A minibinder against a Bacillaceae cytosolic protein

The binder covered a mostly helical surface of a cytosolic protein from Bacillaceae, where exposed aliphatic side chains lay among glutamates and beside a neighboring loop. The binder had 91 residues and faced this surface with its second and third helices and the loop between them. Every structure and every effect on binding described here was computed, not measured.

Target sequence: MKTYYDVQKFFRRFGIITYIGNREAEIELSLIELQSLKQEGVISDEDYYQCLGVLSYEKEMAIEKRSGKQ

Starting binder sequence: SVLEEVLRFVRERAAREDPSRRRSLERYGRRLERFVKFVRENGGSLSREVIEAVLEALGRKIAAGLPSEEDREELRRLIARLIEEVLRELS

A model of the two together, with the target as the first chain:
């Protein structure tokens, strides 16, 4: 699991759609859904940490882009 | 608080519903509560636009679990009030 697209694909397996039209908001919703999947015990720790890593990176990149080009 | 009003509304409606709708309402009610608490603890990390968009998205997921249009409209009003309260707290 390497990209934000991979995380979206992973979520679709659980019937989860995170589309909003705002990338930062979509990432925040994705983090919420990820925590819920972990809490429900339906994903492995490995999948949890891989998704978390991708989403954390994407969040940092989205914030940098909003602050102007970097 | 408006958050308590939203959670009470969702809990009351969930209690009337079949297991599938009840589970959805309870799930997204907890997610809404968790997000608001996160924002209150870490508000400087998210823009106002992002906070509003996430709260609106969570509101839509809760509304999808409500069978009555009257209840969906009431929820939308409550979510609008919640957004105002949360954003005001960040001022």
């Amino acid at each position: 699991m390497k990209t934000y697209y991979d995380v979206q694909k992973f979520f679709r397996r659980f019937g989860i759609i995170t589309y909003i039209g705002n990338r930062e908001a979509e990432i925040e919703l994705s983090l919420i859904e990820l925590q819920s999947l972990k809490q429900e015990g339906v994903i492995s720790d490995e999948d949890y940490y891989q998704c978390l890593g991708v989403l954390s990176y994407e969040k940092e990149m989205a914030i940098e882009k909003r602050s102007g080009k970097q | 608080s408006v958050l308590e009003e939203v959670l009470r509304f969702v809990r009351e409606r969930a209690a009337r519903e079949d297991p599938s709708r009840r589970r959805s309402l309870e799930r997204y009610g907890r997610r809404l509560e968790r997000f608001v608490k996160f924002v209150r603890e870490n508000g400087g990390s998210l823009s106002r636009e992002v906070i509003e968009a996430v709260l609106e998205a969570l509101g839509r997921k809760i509304a999808a679990g409500l069978p009555s249009e009257e209840d969906r409209e009431e929820l939308r009003r409550l979510i609008a009030r919640l957004i105002e309260e949360v954003l005001r707290e960040l001022s």

Each round made replacements in the best design so far and was compared with it. Residues belong to the binder unless marked as the target's.

1. L46N and V50D replaced the loop leucine that rested on target E28 and a helix 3 valine that lay against target E24 and A25. Predicted affinity fell sharply, and both were dropped. No reliable pose emerged. Two nonpolar contacts had become polar, and the aspartate may have been repelled by the target's glutamates.

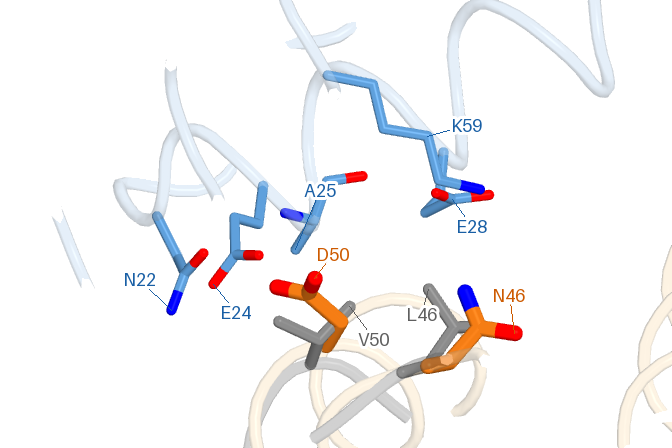
V50D and L46N laid onto the earlier pose near target E24, A25 and E28, with old side chains gray, new ones orange and target residues blue. In every panel, a dashed line is a polar contact in that particular model; the discussion ignores those that don't recur across predictions.

2. S47P changed a loop serine that only grazed target R66. The calculation favored it, and it was carried forward. The proline packed against target R66, probably adding nonpolar contact and perhaps stiffening the loop.

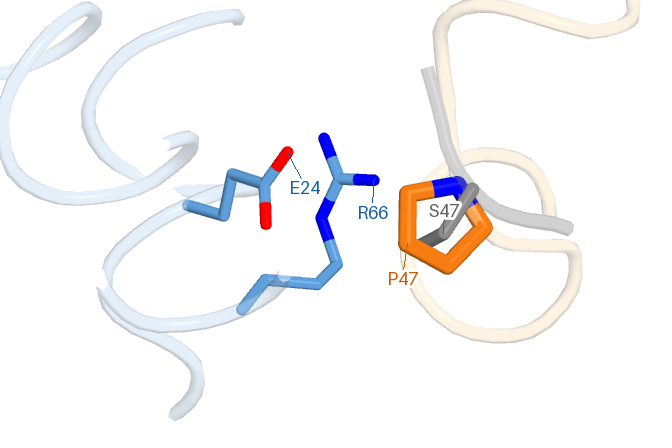
S47P beside target E24 and R66.

3. R27F removed a helix 2 arginine that formed salt bridges with target E33 and E40 and a hydrogen bond to target S36, while L46D replaced the leucine on target E28. The pair was predicted to weaken binding greatly and was discarded. F27 lay on target I32, S36 and Q39, but R31 lost its packing on target S36, and F35 left target I32. D46 put a negative charge near target E28, a likely source of repulsion.

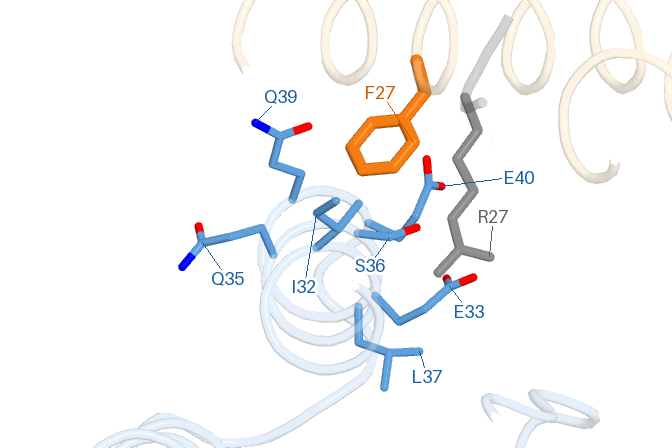
R27F with target I32, E33, S36, Q39 and E40.

4. Y28F took the hydroxyl from a helix 2 tyrosine that packed on and hydrogen-bonded to target E33. A53I enlarged a helix 3 alanine that scarcely reached target I20 and A25. The calculation strongly disfavored this variant, which was not kept. F28 hardly met target E33. I53 packed on target I20, N22 and A25, but A57 lost target I20 and K61 lost its hydrogen bond to the backbone of target I17. The branched isoleucine may have nudged helix 3 away from the target loop.

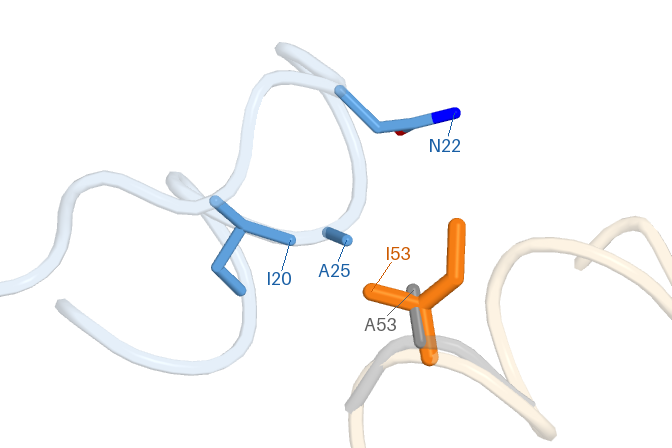
A53I among target I20, N22 and A25.

5. F35W and A57L enlarged the helix 2 residue on target I32 and the helix 3 residue on target I20. Together they were predicted to diminish binding substantially, and neither was retained. W35 additionally reached target E28, and L57 reached target L29, yet Y28 lost target E33 and R31 no longer packed on target S36. The added bulk possibly kept helix 2 from seating.

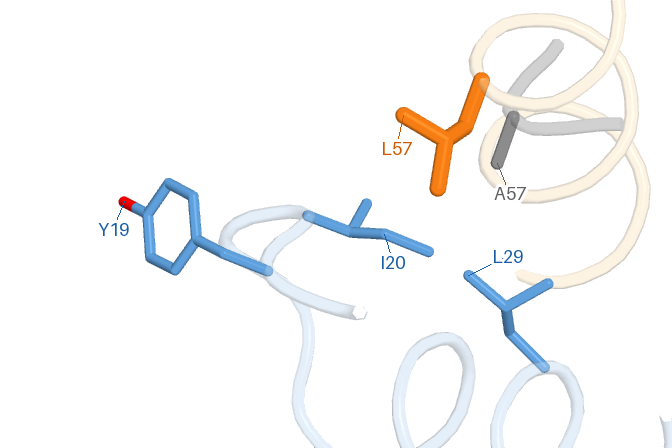
A57L near target Y19, I20 and L29.

6. F35N replaced the ring on target I32, and S45A changed a loop serine at the edge of target R66. Predicted affinity fell steeply, so both were abandoned. The complex could not be modelled with confidence. A small amide would be a poor cover for an isoleucine, although the two replacements were not separated.

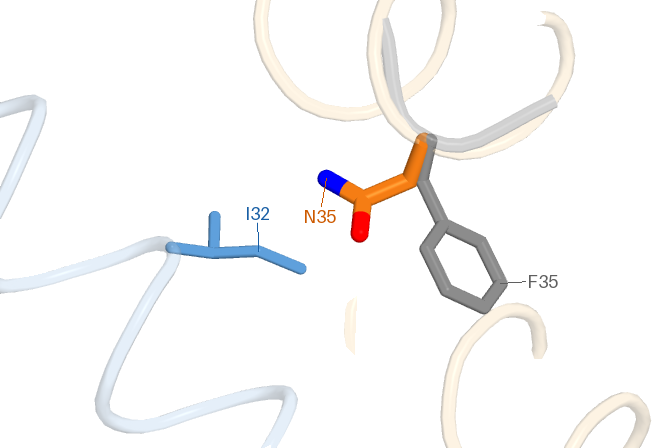
F35N laid onto the earlier pose beside target I32.

7. R27Y alone replaced the arginine that engaged target E33, S36 and E40. It was heavily disfavored by the calculation and set aside. The binder shifted: Y27 and R31 hydrogen-bonded to the backbone of target I17, R34 paired with target E33, and F38 moved onto target I32. Y28 lost target E33 and R31 lost target I32, suggesting that the large ring did not suit the original arrangement.

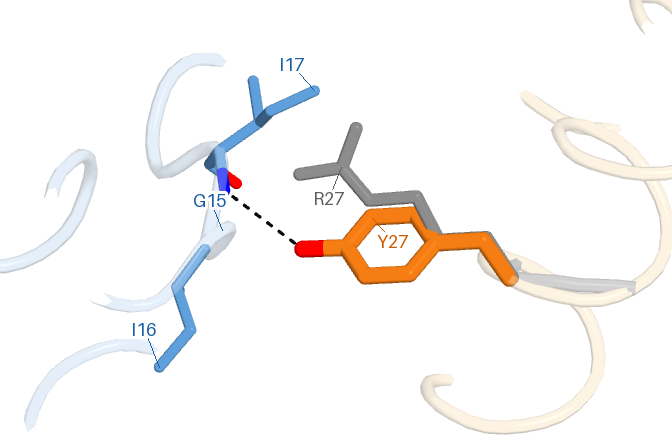
R27Y near target G15, I16 and I17, with the old binder laid onto the new pose.

8. R27E reversed the charge facing target E33 and E40, and L46F put a ring in place of the leucine on target E28. Binding was predicted to weaken severely, and the pair was dropped. No dependable pose was found. Repulsion between glutamates was a plausible cause, with crowding at position 46 another.

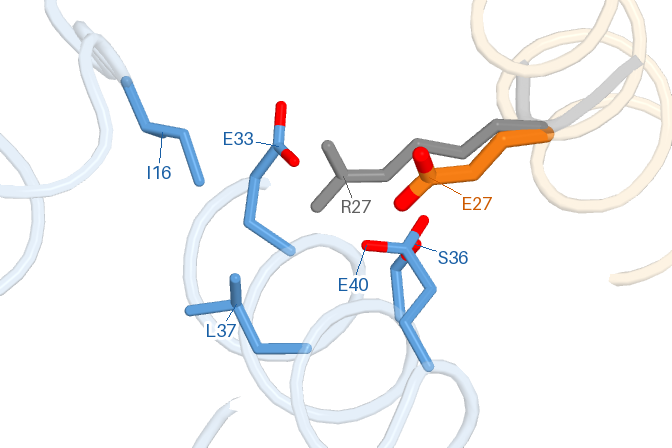
R27E laid onto the earlier pose near target E33, S36 and E40.

9. F9W changed a helix 1 residue with no consistent target contact, and R34M replaced a helix 2 arginine that by then only brushed target Q39. Predicted affinity rose, and both entered the best design so far. W9 still had no regular contact, and M34 lightly touched target Q35. These contacts did not explain the gain.

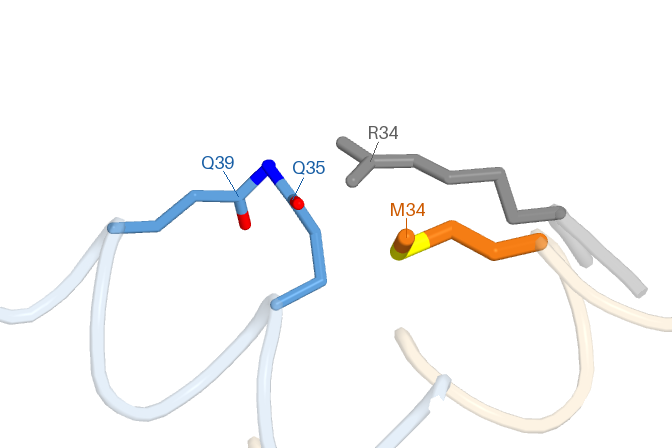
R34M with target Q35 and Q39.

10. L46E and L58K put charges in place of the loop leucine on target E28 and the helix 3 leucine on target L29. The calculation disfavored them by a wide margin, and neither was kept. The binder had no trustworthy pose. E46 would have faced a like charge, and K58 would have pressed a charge against a nonpolar side chain.

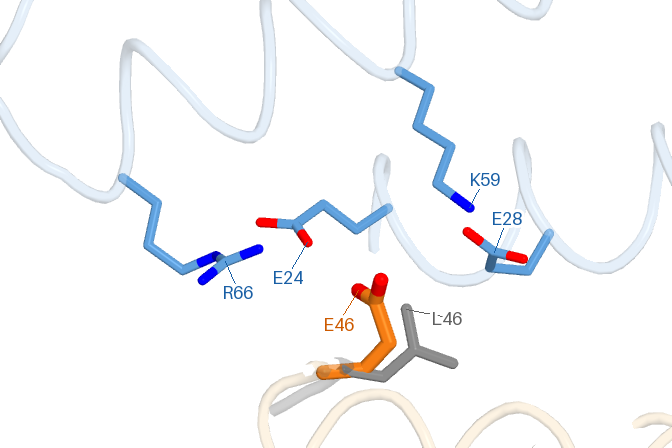
L46E laid onto the earlier pose near target E24, E28, K59 and R66.

11. F35L shrank the side chain on target I32, while E49F replaced a helix 3 glutamate in marginal contact with target N22. A large fall in predicted affinity followed, and the variant was discarded. L35 still packed on target I32, and F49 lay against target N22 and R66. M34 gained target Q35 and V54 gained target L29, so the contacts offered no clear reason for the loss.

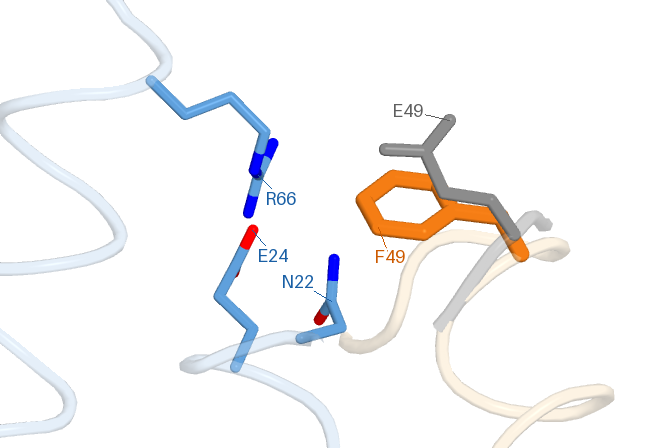
E49F near target N22, E24 and R66.

12. F38K changed a helix 2 residue without a steady target contact, and A53Q lengthened the alanine just within reach of target I20 and A25. The pair was predicted to boost binding and was carried forward. K38 formed a salt bridge with target E28, despite the like charge of target K59 nearby. Q53 packed on target I20 and N22 and hydrogen-bonded to the latter, which isoleucine could not do. Either new polar pairing may have helped. M34 also settled on target Q35 and P47 on target E24, while R27 lost its salt bridge to target E40.

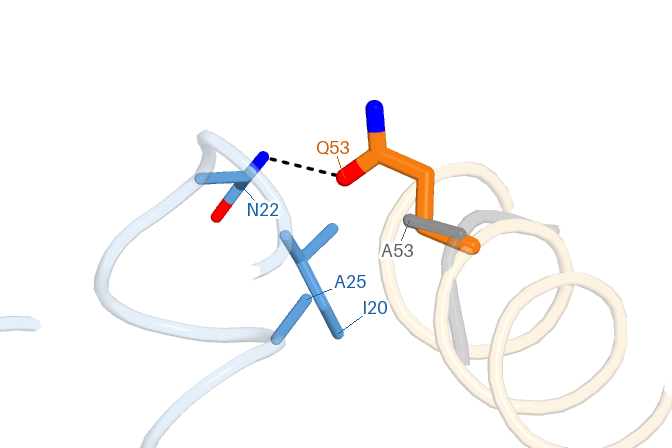
A53Q among target I20, N22 and A25.

13. V50R and V54M lengthened two helix 3 valines, the first on target E24 and A25 and the second on target A25. They were predicted to diminish binding drastically and were dropped. The model gave no credible pose. The target's small alanine let this helix approach closely, probably leaving little room for long side chains.

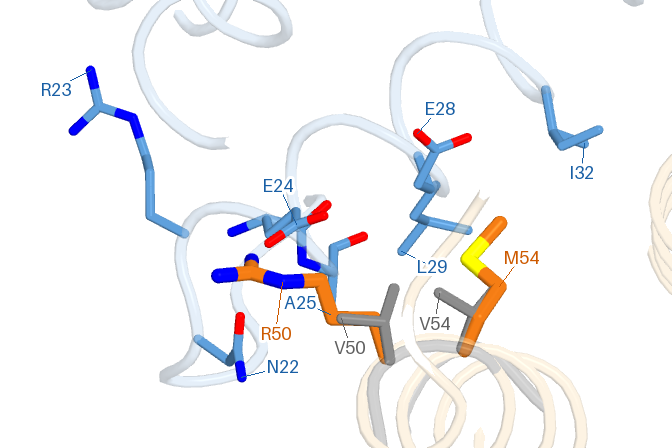
V50R and V54M laid onto the earlier pose near target E24, A25, E28 and L29.

14. E49N changed the glutamate that skimmed target N22, and L58I altered the branching of the residue on target L29. Predicted affinity was essentially unchanged, and the best design so far stayed in place. Both positions kept their contacts. Y28 lost target E33 and Q53 lost its hydrogen bond, perhaps offset by new packing of R31 on target E33 and M34 on target I32.

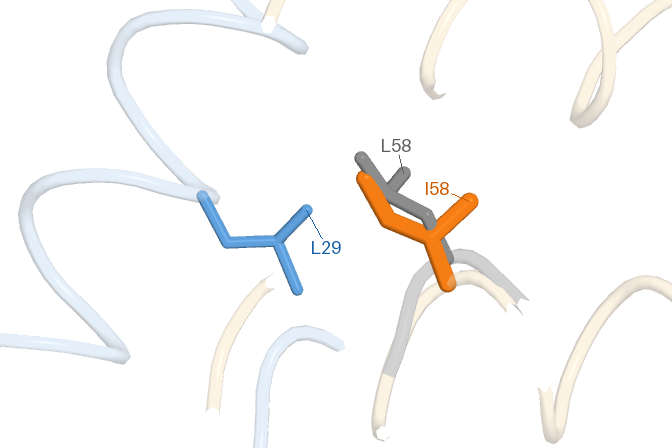
L58I against target L29.

15. R27M replaced the arginine, which now rested on target I16, and F35H replaced the phenylalanine on target I32. This combination was predicted to weaken binding considerably and was not retained. M27 packed on target E40, and H35 stayed on target I32. The smaller, more polar ring may have covered the isoleucine less well, but the contacts did not settle the cause.

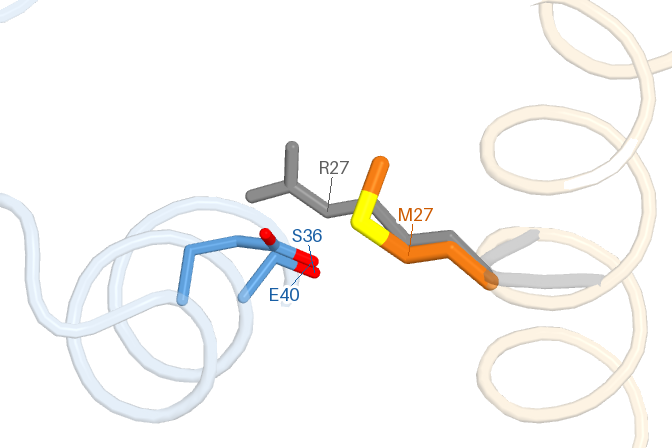
R27M near target S36 and E40, with the old binder laid onto the new pose.

16. R27A trimmed the arginine on target I16, and L46I replaced the leucine on target E28. The calculation favored the pair, and both were kept. A27 and I46 made only faint contact with target E40 and E28, respectively. However, R31 gained packing on target E33, M34 on target I32 and V50 on target E28, so the replacements may have let their neighbors settle closer.

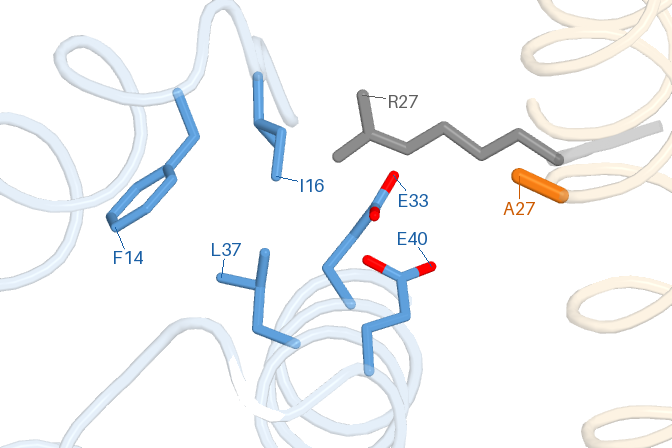
R27A near target I16, E33 and E40.

The best design overall came from round 16 and carried F9W, R27A, R34M, F38K, L46I, S47P and A53Q. Its interface was modelled with confidence, and it was predicted to bind far more strongly than the starting design.

Final binder sequence: SVLEEVLRWVRERAAREDPSRRRSLEAYGRRLEMFVKKVRENGGSIPREVIEQVLEALGRKIAAGLPSEEDREELRRLIARLIEEVLRELS

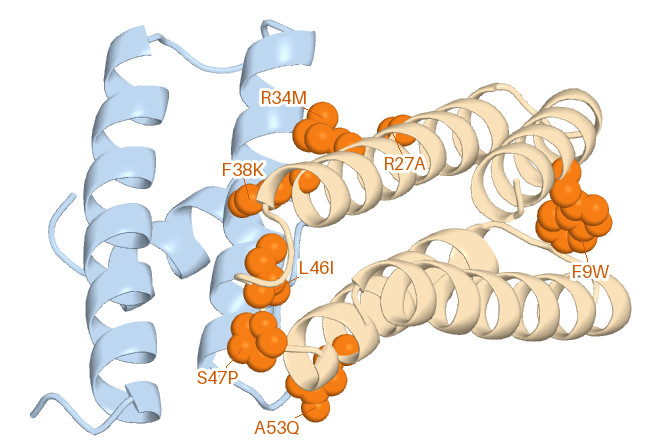
The final complex, with the target pale blue, the binder pale orange and side chains that differ from the start as orange spheres.

The predictions favored a close nonpolar fit bordered by complementary polar groups. On helix 2, F35, M34 and R31 covered target I32. R30 and R31 supplied positive charge to target E40, R31 and Y28 engaged target E33, and K38 paired with target E28. On helix 3, compact V50 and V54 sat over target A25, A57 met target I20, and an aliphatic residue at 58 met target L29. Q53 and K61 hydrogen-bonded to the target loop at N22 and I17. In the binder's loop, the calculation favored proline at 47, against target E24 and R66, and designs with leucine or isoleucine at 46.

The predictions argued against acidic residues facing the target's glutamates, longer side chains at 50, 54 and 57, and any tested substitute for F35. At 27, arginine proved dispensable in a design with alanine, whereas variants with aromatic residues, glutamate or methionine were disfavored. Apart from S47P and R27Y, replacements were tested in pairs, so most of these preferences remained inferences. Additional contacts alone did not ensure a rise in predicted affinity.